Designing a nanobody against a DUF6922 domain protein

The target is a DUF6922 domain-containing protein from a Patescibacteria bacterium, possibly just one domain of it. The binding site is a largely helical surface, rich in aromatic residues and leucines and bordered by polar loops.

Target sequence: MNVVPSKFQPLFPSSNIQNLDIQGDKNYIIQTLLKNSTLDGWKWMLETYSNEDVSAVLKTSRLLTPKDVYFWGLFLHVPQSEILCLNKDLQKTPKTSWVY

Starting nanobody: QVQLQESGGGLVQAGDSLRLSCAASGRTDGLERYGWFRQAPGKEREFVAASGRSTYYADSVKGRFTISRNNAKNTVYLQMNSLKPEDTAVYYCVAAETVTDYEKGTRHVKLYWGQGTQVTVSS

Predicted complex (target, then binder):
């Protein structure tokens, strides 16, 4: 399915989820759910996107904070040294691949 | 395939201790990552503690709460000491494993959670 299930619309207050493409908007969808979601929303995200896709957003997001990422770093087996919001050396080196 | 059941919640007074339990049943092999979240009415869900390769605590509970596991019983615990009214919430146990989606050829984290147990701390 190319759309986010309608029951998750409350998790996307700034978007009409019928206009989101699960593949084309995956970084936005993942970032939104990593920052604030229900447990069902997290289950859907993890079923829909691979560990690589979710981990890439976790590592490169500029919107996530340490409180958002400690749990996910542990559960996705992502070293803290690779996560932008936890690593000050990475924060000093802008890249086009960072998720804003 | 995996079910988590929280227990041990209740009504206590500030300063008291309480231990939450989370029993895992079903196909529990490979469940090495677990954690606790809590949610008070009208508030966002808050991370409390998680353990796997490392152990992390939210700043608001560090030094007061301890996460642990008894592998023989497939049970995860949250020991909560020096409870405050601000700790009042429904507490949810969460666990995860990594699985392969053979149709997509990708690896995924599969997340499990319980139904929650109420903790109420009166002043």
């Amino acid at each position: 399915m190319n759309v986010v299930p309608s029951k998750f619309q409350p998790l996307f207050p700034s978007s009409n989820i019928q206009n989101l493409d699960i593949q084309g908007d995956k970084n936005y969808i993942i970032q939104t759910l990593l920052k604030n979601s229900t447990l069902d929303g997290w289950k859907w995200m993890l079923e829909t996107y691979s560990n690589e896709d979710v981990s890439a957003v976790l590592k490169t997001s500029r919107l996530l904070t340490p409180k958002d990422v400690y749990f996910w770093g542990l559960f996705l087996h992502v070293p803290q040294s690779e996560i932008l919001c936890l690593n000050k050396d990475l924060q000093k080196t802008p890249k086009t691949s960072w998720v804003y | 395939q995996v079910q988590l059941q929280e227990s041990g919640g209740g009504l206590v007074q500030a300063g008291d201790s309480l231990r939450l339990s989370c029993a895992a049943s079903g196909r529990t092999d490979g469940l090495e990552r677990y954690g606790w979240f809590r949610q008070a009415p009208g508030k966002e869900r808050e991370f409390v503690a998680a353990s796997g390769r490392s152990t992390y605590y939210a700043d608001s509970v560090k030094g007061r709460f301890t996460i642990s596991r008894n592998n023989a019983k497939n049970t995860v615990y949250l020991q909560m000491n020096s409870l405050k009214p601000e700790d009042t919430a429904v507490y949810y146990c969460v666990a995860a494993e990594t699985v392969t989606d053979y149709e997509k050829g990708t690896r995924h984290v599969k997340l499990y959670w319980g139904q929650g147990t109420q903790v109420t701390v009166s002043s």

Every structure and every change in binding here is a computed prediction, not a measurement. Residues are numbered sequentially along each chain, not by an antibody scheme. Each mutant is built from and compared with the running best, initially the starting nanobody, and its mutations are kept only if it improves on that design.

Q: The binder's Leu111, in CDR3, rests against target Trp42, Leu46 and Phe75. Does changing Leu111 to Asp improve predicted binding?

A: No, predicted binding declines sharply, and the mutant cannot be placed on the target with confidence. Burying a charged carboxylate among these hydrophobic side chains is probably very costly.

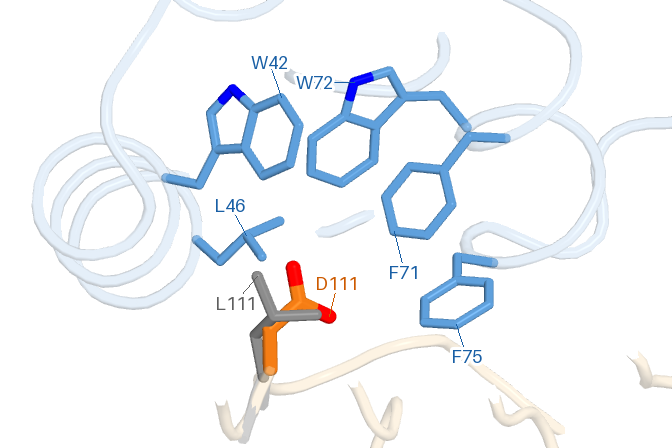
Leu111 to Asp, overlaid on the earlier pose near target Trp42, Leu46 and Phe75, with the old side chain gray, the new one orange and target residues blue. These views use one predicted model apiece and draw its polar contacts as dashes; only those that persist from model to model count as bonds in the text.

Q: In CDR1, Arg33 lies against target Phe75 and His77 and hydrogen-bonds to the Phe75 backbone, while Ser51 in CDR2 grazes target Leu74. What is the verdict on Arg33 to Phe with Ser51 to Met: tighter, looser or the same?

A: Much looser, by prediction. The nanobody shifts, Phe33 lands on target Leu39 and Phe71, and Met51 finds no steady partner. Binder Arg53 and Tyr56 lose contacts too. Either mutation could be responsible.

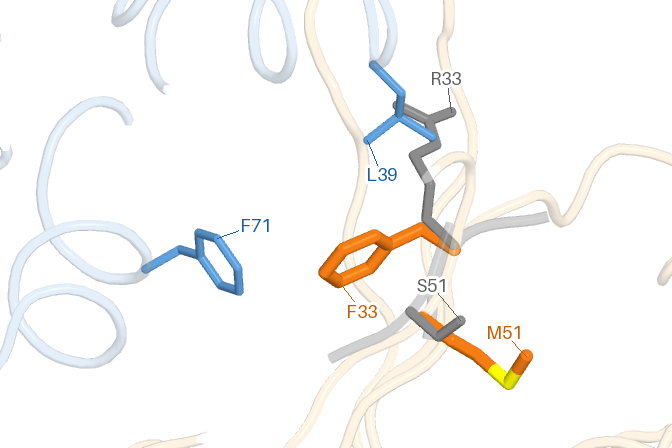
Arg33 to Phe and Ser51 to Met, with the old binder overlaid on the new pose, near target Leu39 and Phe71.

Q: The binder's Ser51 and Ser54, both in CDR2, only brush target Leu74. True or false: Ser51 to Thr with Ser54 to His weakens predicted binding.

A: False; it barely shifts. Both new side chains also just brush Leu74, suggesting that they sit too far out to matter much.

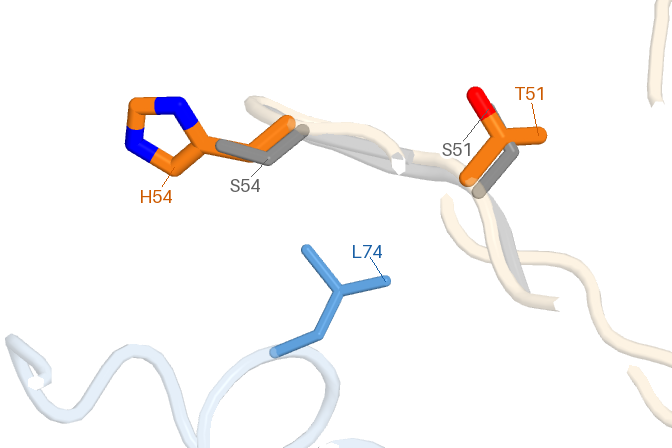
Ser51 to Thr and Ser54 to His, beside target Leu74.

Q: Binder Leu111 sits against target Trp42, Leu46 and Phe75. Is Leu111 to Trp predicted to improve on the running best?

A: No, predicted binding declines. Trp111 trades Trp42 for target Phe71, Trp72 and Leu76, but binder Arg107 and His108 lose hydrogen bonds to the backbone of target Asn51 and Leu46, respectively. The bulky ring may push CDR3 out of place.

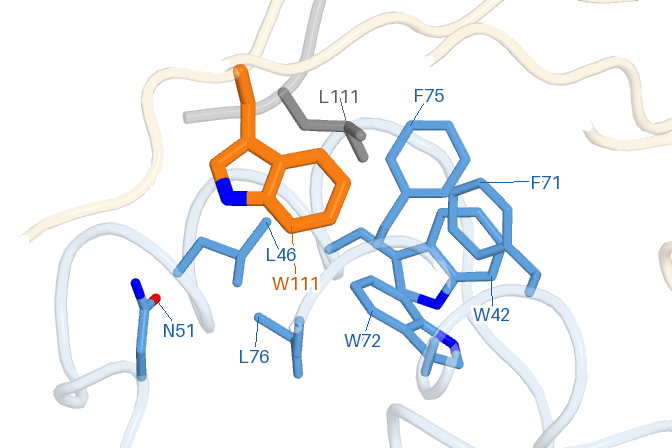
Leu111 to Trp, among target Trp42, Leu46, Phe71, Trp72, Phe75 and Leu76.

Q: Neither Ala58 in CDR2 nor Lys104 in CDR3 makes steady contact with the target. Is Ala58 to Val with Lys104 to Arg tighter, looser or the same?

A: Tighter, in the prediction, so both mutations enter the running best. Arg104 hydrogen-bonds to the backbone of target Glu47 and Thr48, plausibly because its branched guanidinium suits exposed carbonyls at a helix end. Val58 stays out of contact, while binder Phe37 and Phe47 rearrange their packing. Arg104 is the likelier contributor, but neither mutation is tested alone.

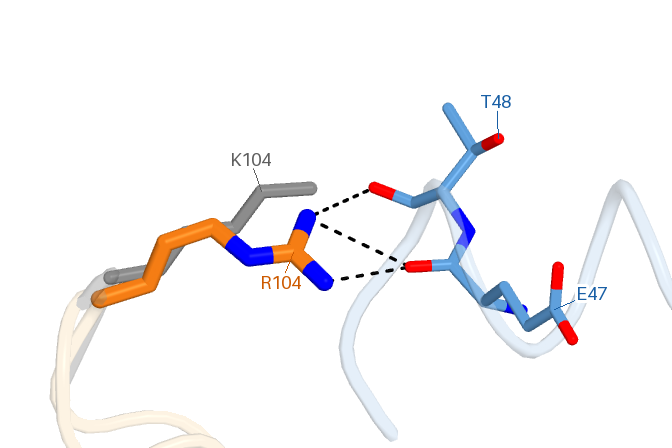
Lys104 to Arg, with target Glu47 and Thr48.

Q: Arg53 in CDR2 leans on target His77. True or false: Arg53 to Tyr makes a weaker binder.

A: False; computed binding hardly moves. Tyr53 leans on His77 too, so a ring seems to serve as well as arginine's flat, charged tip.

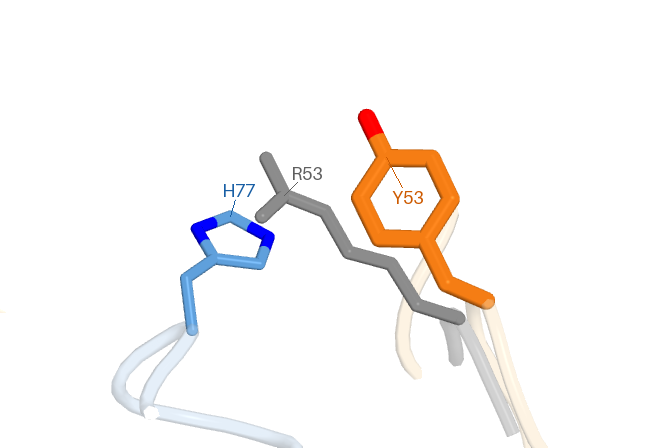
Arg53 to Tyr, next to target His77.

Q: Val109 in CDR3 touches target Leu46 and Leu76, and its backbone hydrogen-bonds to target Asn51. Does Val109 to Arg improve predicted binding?

A: No, it falls steeply. Arg109 keeps those contacts and adds a hydrogen bond to target His77, but binder Arg53 leaves His77 and Arg33 swaps its backbone partner. The new bond probably cannot pay for placing a long, charged side chain among leucines.

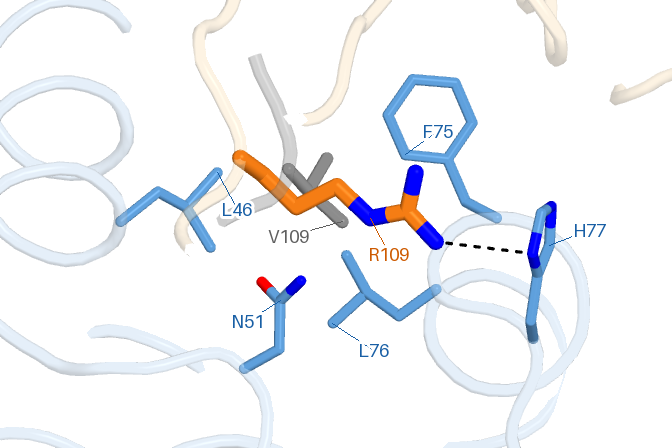
Val109 to Arg, with target Leu46, Asn51, Leu76 and His77.

Q: Gly52 in CDR2 has only glancing contact with target Leu74. What is the verdict on Gly52 to Ser?

A: About the same predicted binding. Ser52 skims target Leu74 and His77, apparently fitting without adding anything useful.

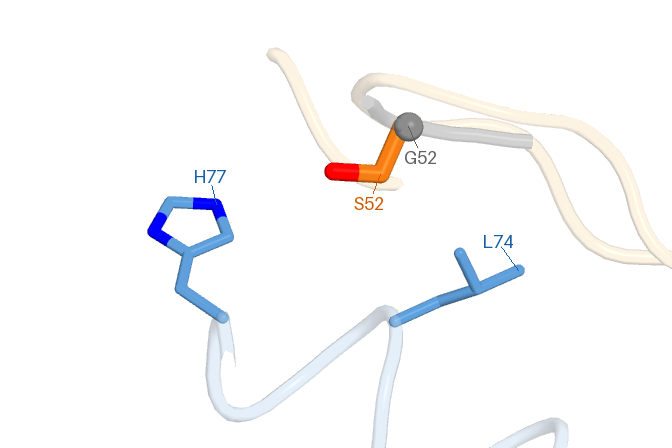
Gly52 to Ser, near target Leu74 and His77.

Q: Binder Arg33 and Arg53 both touch target His77, and Arg33 also packs against Phe75 and bonds to its backbone. True or false: Arg33 to Leu with Arg53 to Gly weakens binding.

A: True, it is predicted to weaken. Leu33 settles against target Leu74 and Phe75 without the hydrogen bond, and Gly53 has no lasting contact. Leaving His77 uncovered may be the cost, though the mutations' effects cannot be separated.

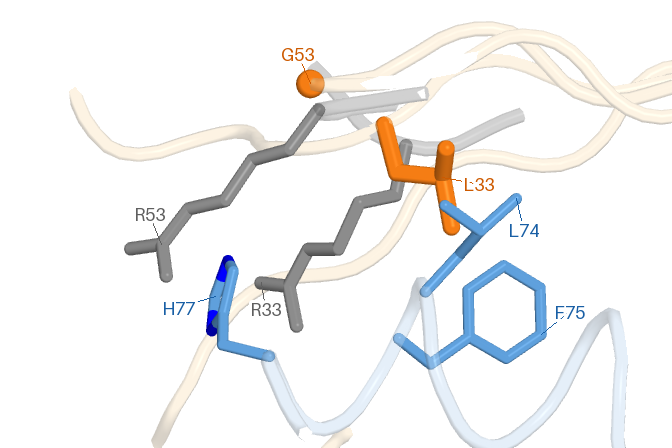
Arg33 to Leu and Arg53 to Gly, with target Leu74, Phe75 and His77.

Q: In the running best, which now carries Val58 and Arg104, Leu111 touches target Leu46, Trp72 and Phe75. Does Leu111 to Trp improve predicted binding in this setting?

A: No, it declines again. Trp111 also reaches target Phe71 and Leu76, but binder Arg104 loses its bonds to target Glu47 and Thr48. As before, extra bulk seems to cost hydrogen bonds elsewhere in CDR3.

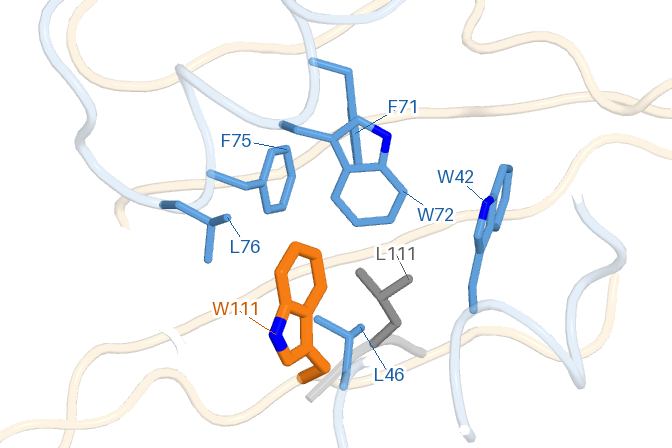
Leu111 to Trp, surrounded by target Leu46, Phe71, Trp72, Phe75 and Leu76.

Q: Glu32 in CDR1 has no steady target partner, while binder Val109 meets target Leu46, Leu76 and Asn51. Is Glu32 to Tyr with Val109 to Tyr tighter, looser or the same?

A: Looser, as modelled. Tyr32 makes no steady contact either. Tyr109 extends to target Val54, while binder Arg53 and Val94 lose touch with target His77 and Phe71, respectively. The ring may be too large here, though Tyr32 could share the blame.

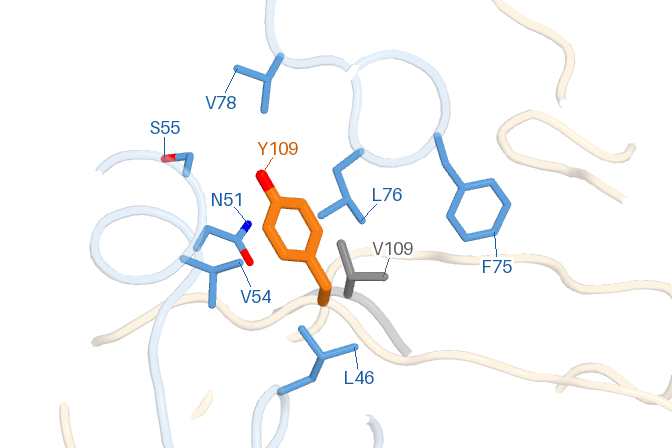
Val109 to Tyr, with target Leu46, Asn51, Val54 and Leu76.

Q: In CDR3, Ala95 grazes target Phe75 and Val109 packs against target Leu46 and Leu76. True or false: Ala95 to Val with Val109 to Ile weakens binding.

A: False; the prediction is essentially unchanged. Val95 remains marginal, and Ile109 adds contact with Phe75. A slightly larger aliphatic side chain seems to fit, without a clear gain in this pair.

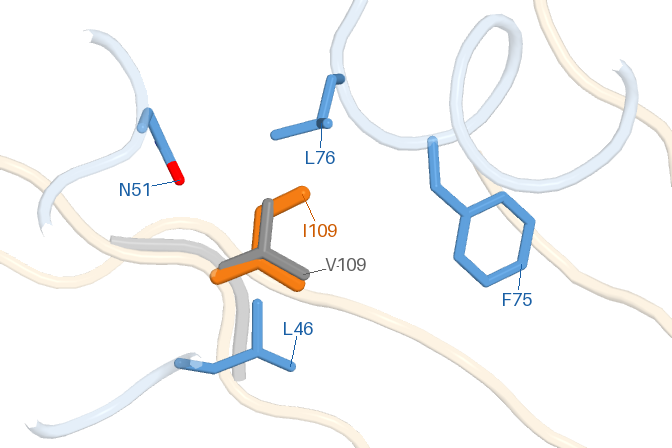
Val109 to Ile, with target Leu46, Asn51, Phe75 and Leu76.

Q: In CDR3, Arg107 bonds backbone to backbone with target Asn51. His108 bonds to the backbone of target Leu46 and Tyr49 and rests against Tyr49 and Ser50. Does Arg107 to Asp with His108 to Arg improve predicted binding?

A: No, it declines. Asp107 keeps the backbone link. Arg108 keeps histidine's hydrogen bonds and adds one to target Glu47, but loses the packing, and binder Arg104 releases Glu47 and Thr48. The arginines may compete for the same carbonyls, and the charge reversal at 107 may matter too.

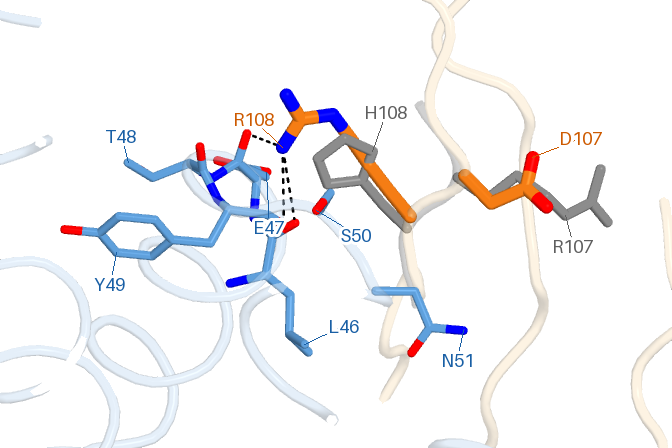
Arg107 to Asp and His108 to Arg, along target Leu46 through Asn51.

Q: Binder His108 both packs and hydrogen-bonds along the target stretch from Leu46 to Ser50. What is the verdict on His108 to Ser alone?

A: Far looser, by prediction. Ser108 only skims target Leu46, Tyr49 and Asn51. Binder Arg104 loses its bond to target Glu47, and Val109 its bond to Asn51. Serine is probably too short to anchor the loop as histidine does.

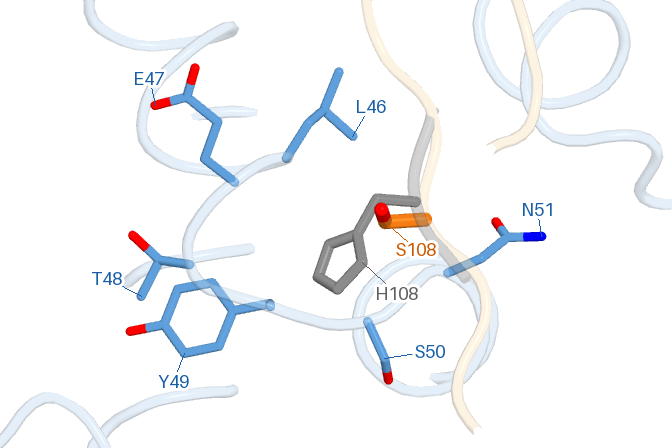
His108 to Ser, beside target Leu46, Tyr49, Ser50 and Asn51.

Q: Binder Arg33 touches target Phe75 and His77, bonding to the Phe75 backbone, and Val94 in CDR3 lies against target Phe71 and Phe75. True or false: Arg33 to Ile with Val94 to Ile weakens binding.

A: False; predicted binding holds about level. Ile33 packs against target Leu74 and Phe75, and Ile94 keeps valine's partners. Arg33's hydrogen bond thus appears dispensable, at least in this combination, where binder Arg53 still covers His77.

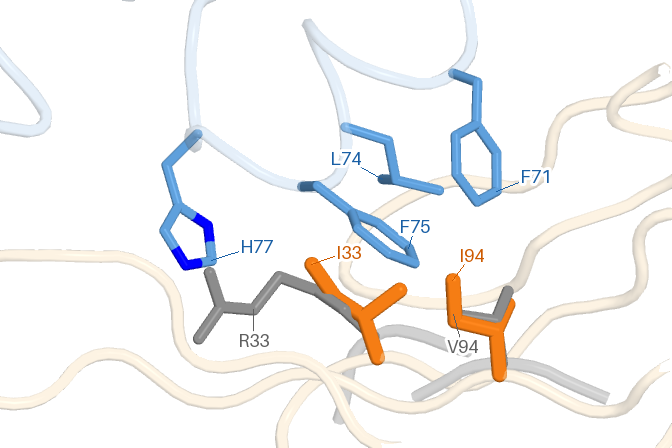
Arg33 to Ile and Val94 to Ile, with target Phe71, Leu74, Phe75 and His77.

Q: Ser54 in CDR2 brushes target Leu74 and Gln80, and Thr106 in CDR3 rests on target Ser50. Does Ser54 to Leu with Thr106 to Gln improve predicted binding?

A: No, it drops. Leu54 merely grazes Leu74, and Gln106 still rests on Ser50. Binder Phe37 and Phe47 rearrange their packing, but the contacts offer no clear explanation.

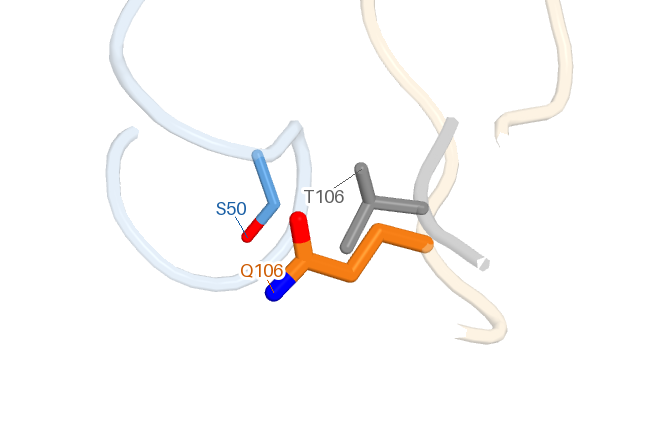
Thr106 to Gln, next to target Ser50.

Q: Binder Val109 packs against target Leu46 and Leu76 and makes a backbone bond to Asn51. Is Val109 to Leu tighter, looser or the same?

A: Tighter, as computed, and it becomes the running best. Leu109 keeps those contacts and also reaches target Trp72 and Phe75, while binder Phe37 moves back onto target Trp42 and Phe71. Leucine branches farther from the backbone than valine or isoleucine, which probably lets it fill the hollow without tyrosine's bulk or arginine's charge.

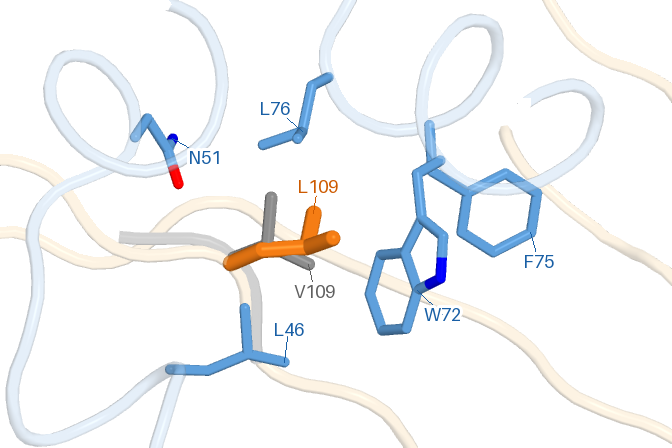
Val109 to Leu, with target Leu46, Asn51, Trp72, Phe75 and Leu76.

The best design overall carries Ala58 to Val, Lys104 to Arg and Val109 to Leu. It is predicted to bind far better than the starting nanobody, with a confidently modelled interface.

Final nanobody: QVQLQESGGGLVQAGDSLRLSCAASGRTDGLERYGWFRQAPGKEREFVAASGRSTYYVDSVKGRFTISRNNAKNTVYLQMNSLKPEDTAVYYCVAAETVTDYERGTRHLKLYWGQGTQVTVSS

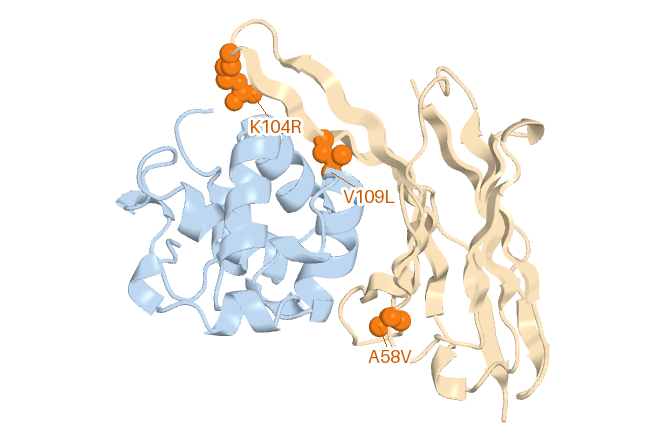
The final complex, with the target pale blue, the binder pale orange and the side chains that differ from the start as orange spheres.

For the hydrophobic patch around target Leu46, Trp72, Phe75 and Leu76, the predictions favor leucine at binder positions 109 and 111. They disfavor Arg109, Asp111, Trp111 and probably Tyr109, even where these add contacts. Binder Phe37, Phe47, Tyr56 and Trp113 supply surrounding aromatic packing, though none is varied here.

Along target Leu46 to Asn51, the predictions favor hydrogen bonds to the target's backbone: histidine at binder position 108, probably arginine at 104, and the main-chain link from 107. Shortening His108 to serine or crowding Arg104 with another arginine looks best avoided. Near target His77 they accept arginine or tyrosine at 53, while stripping away that contact looks risky. Modest changes at 51, 52 and 54 make little predicted difference.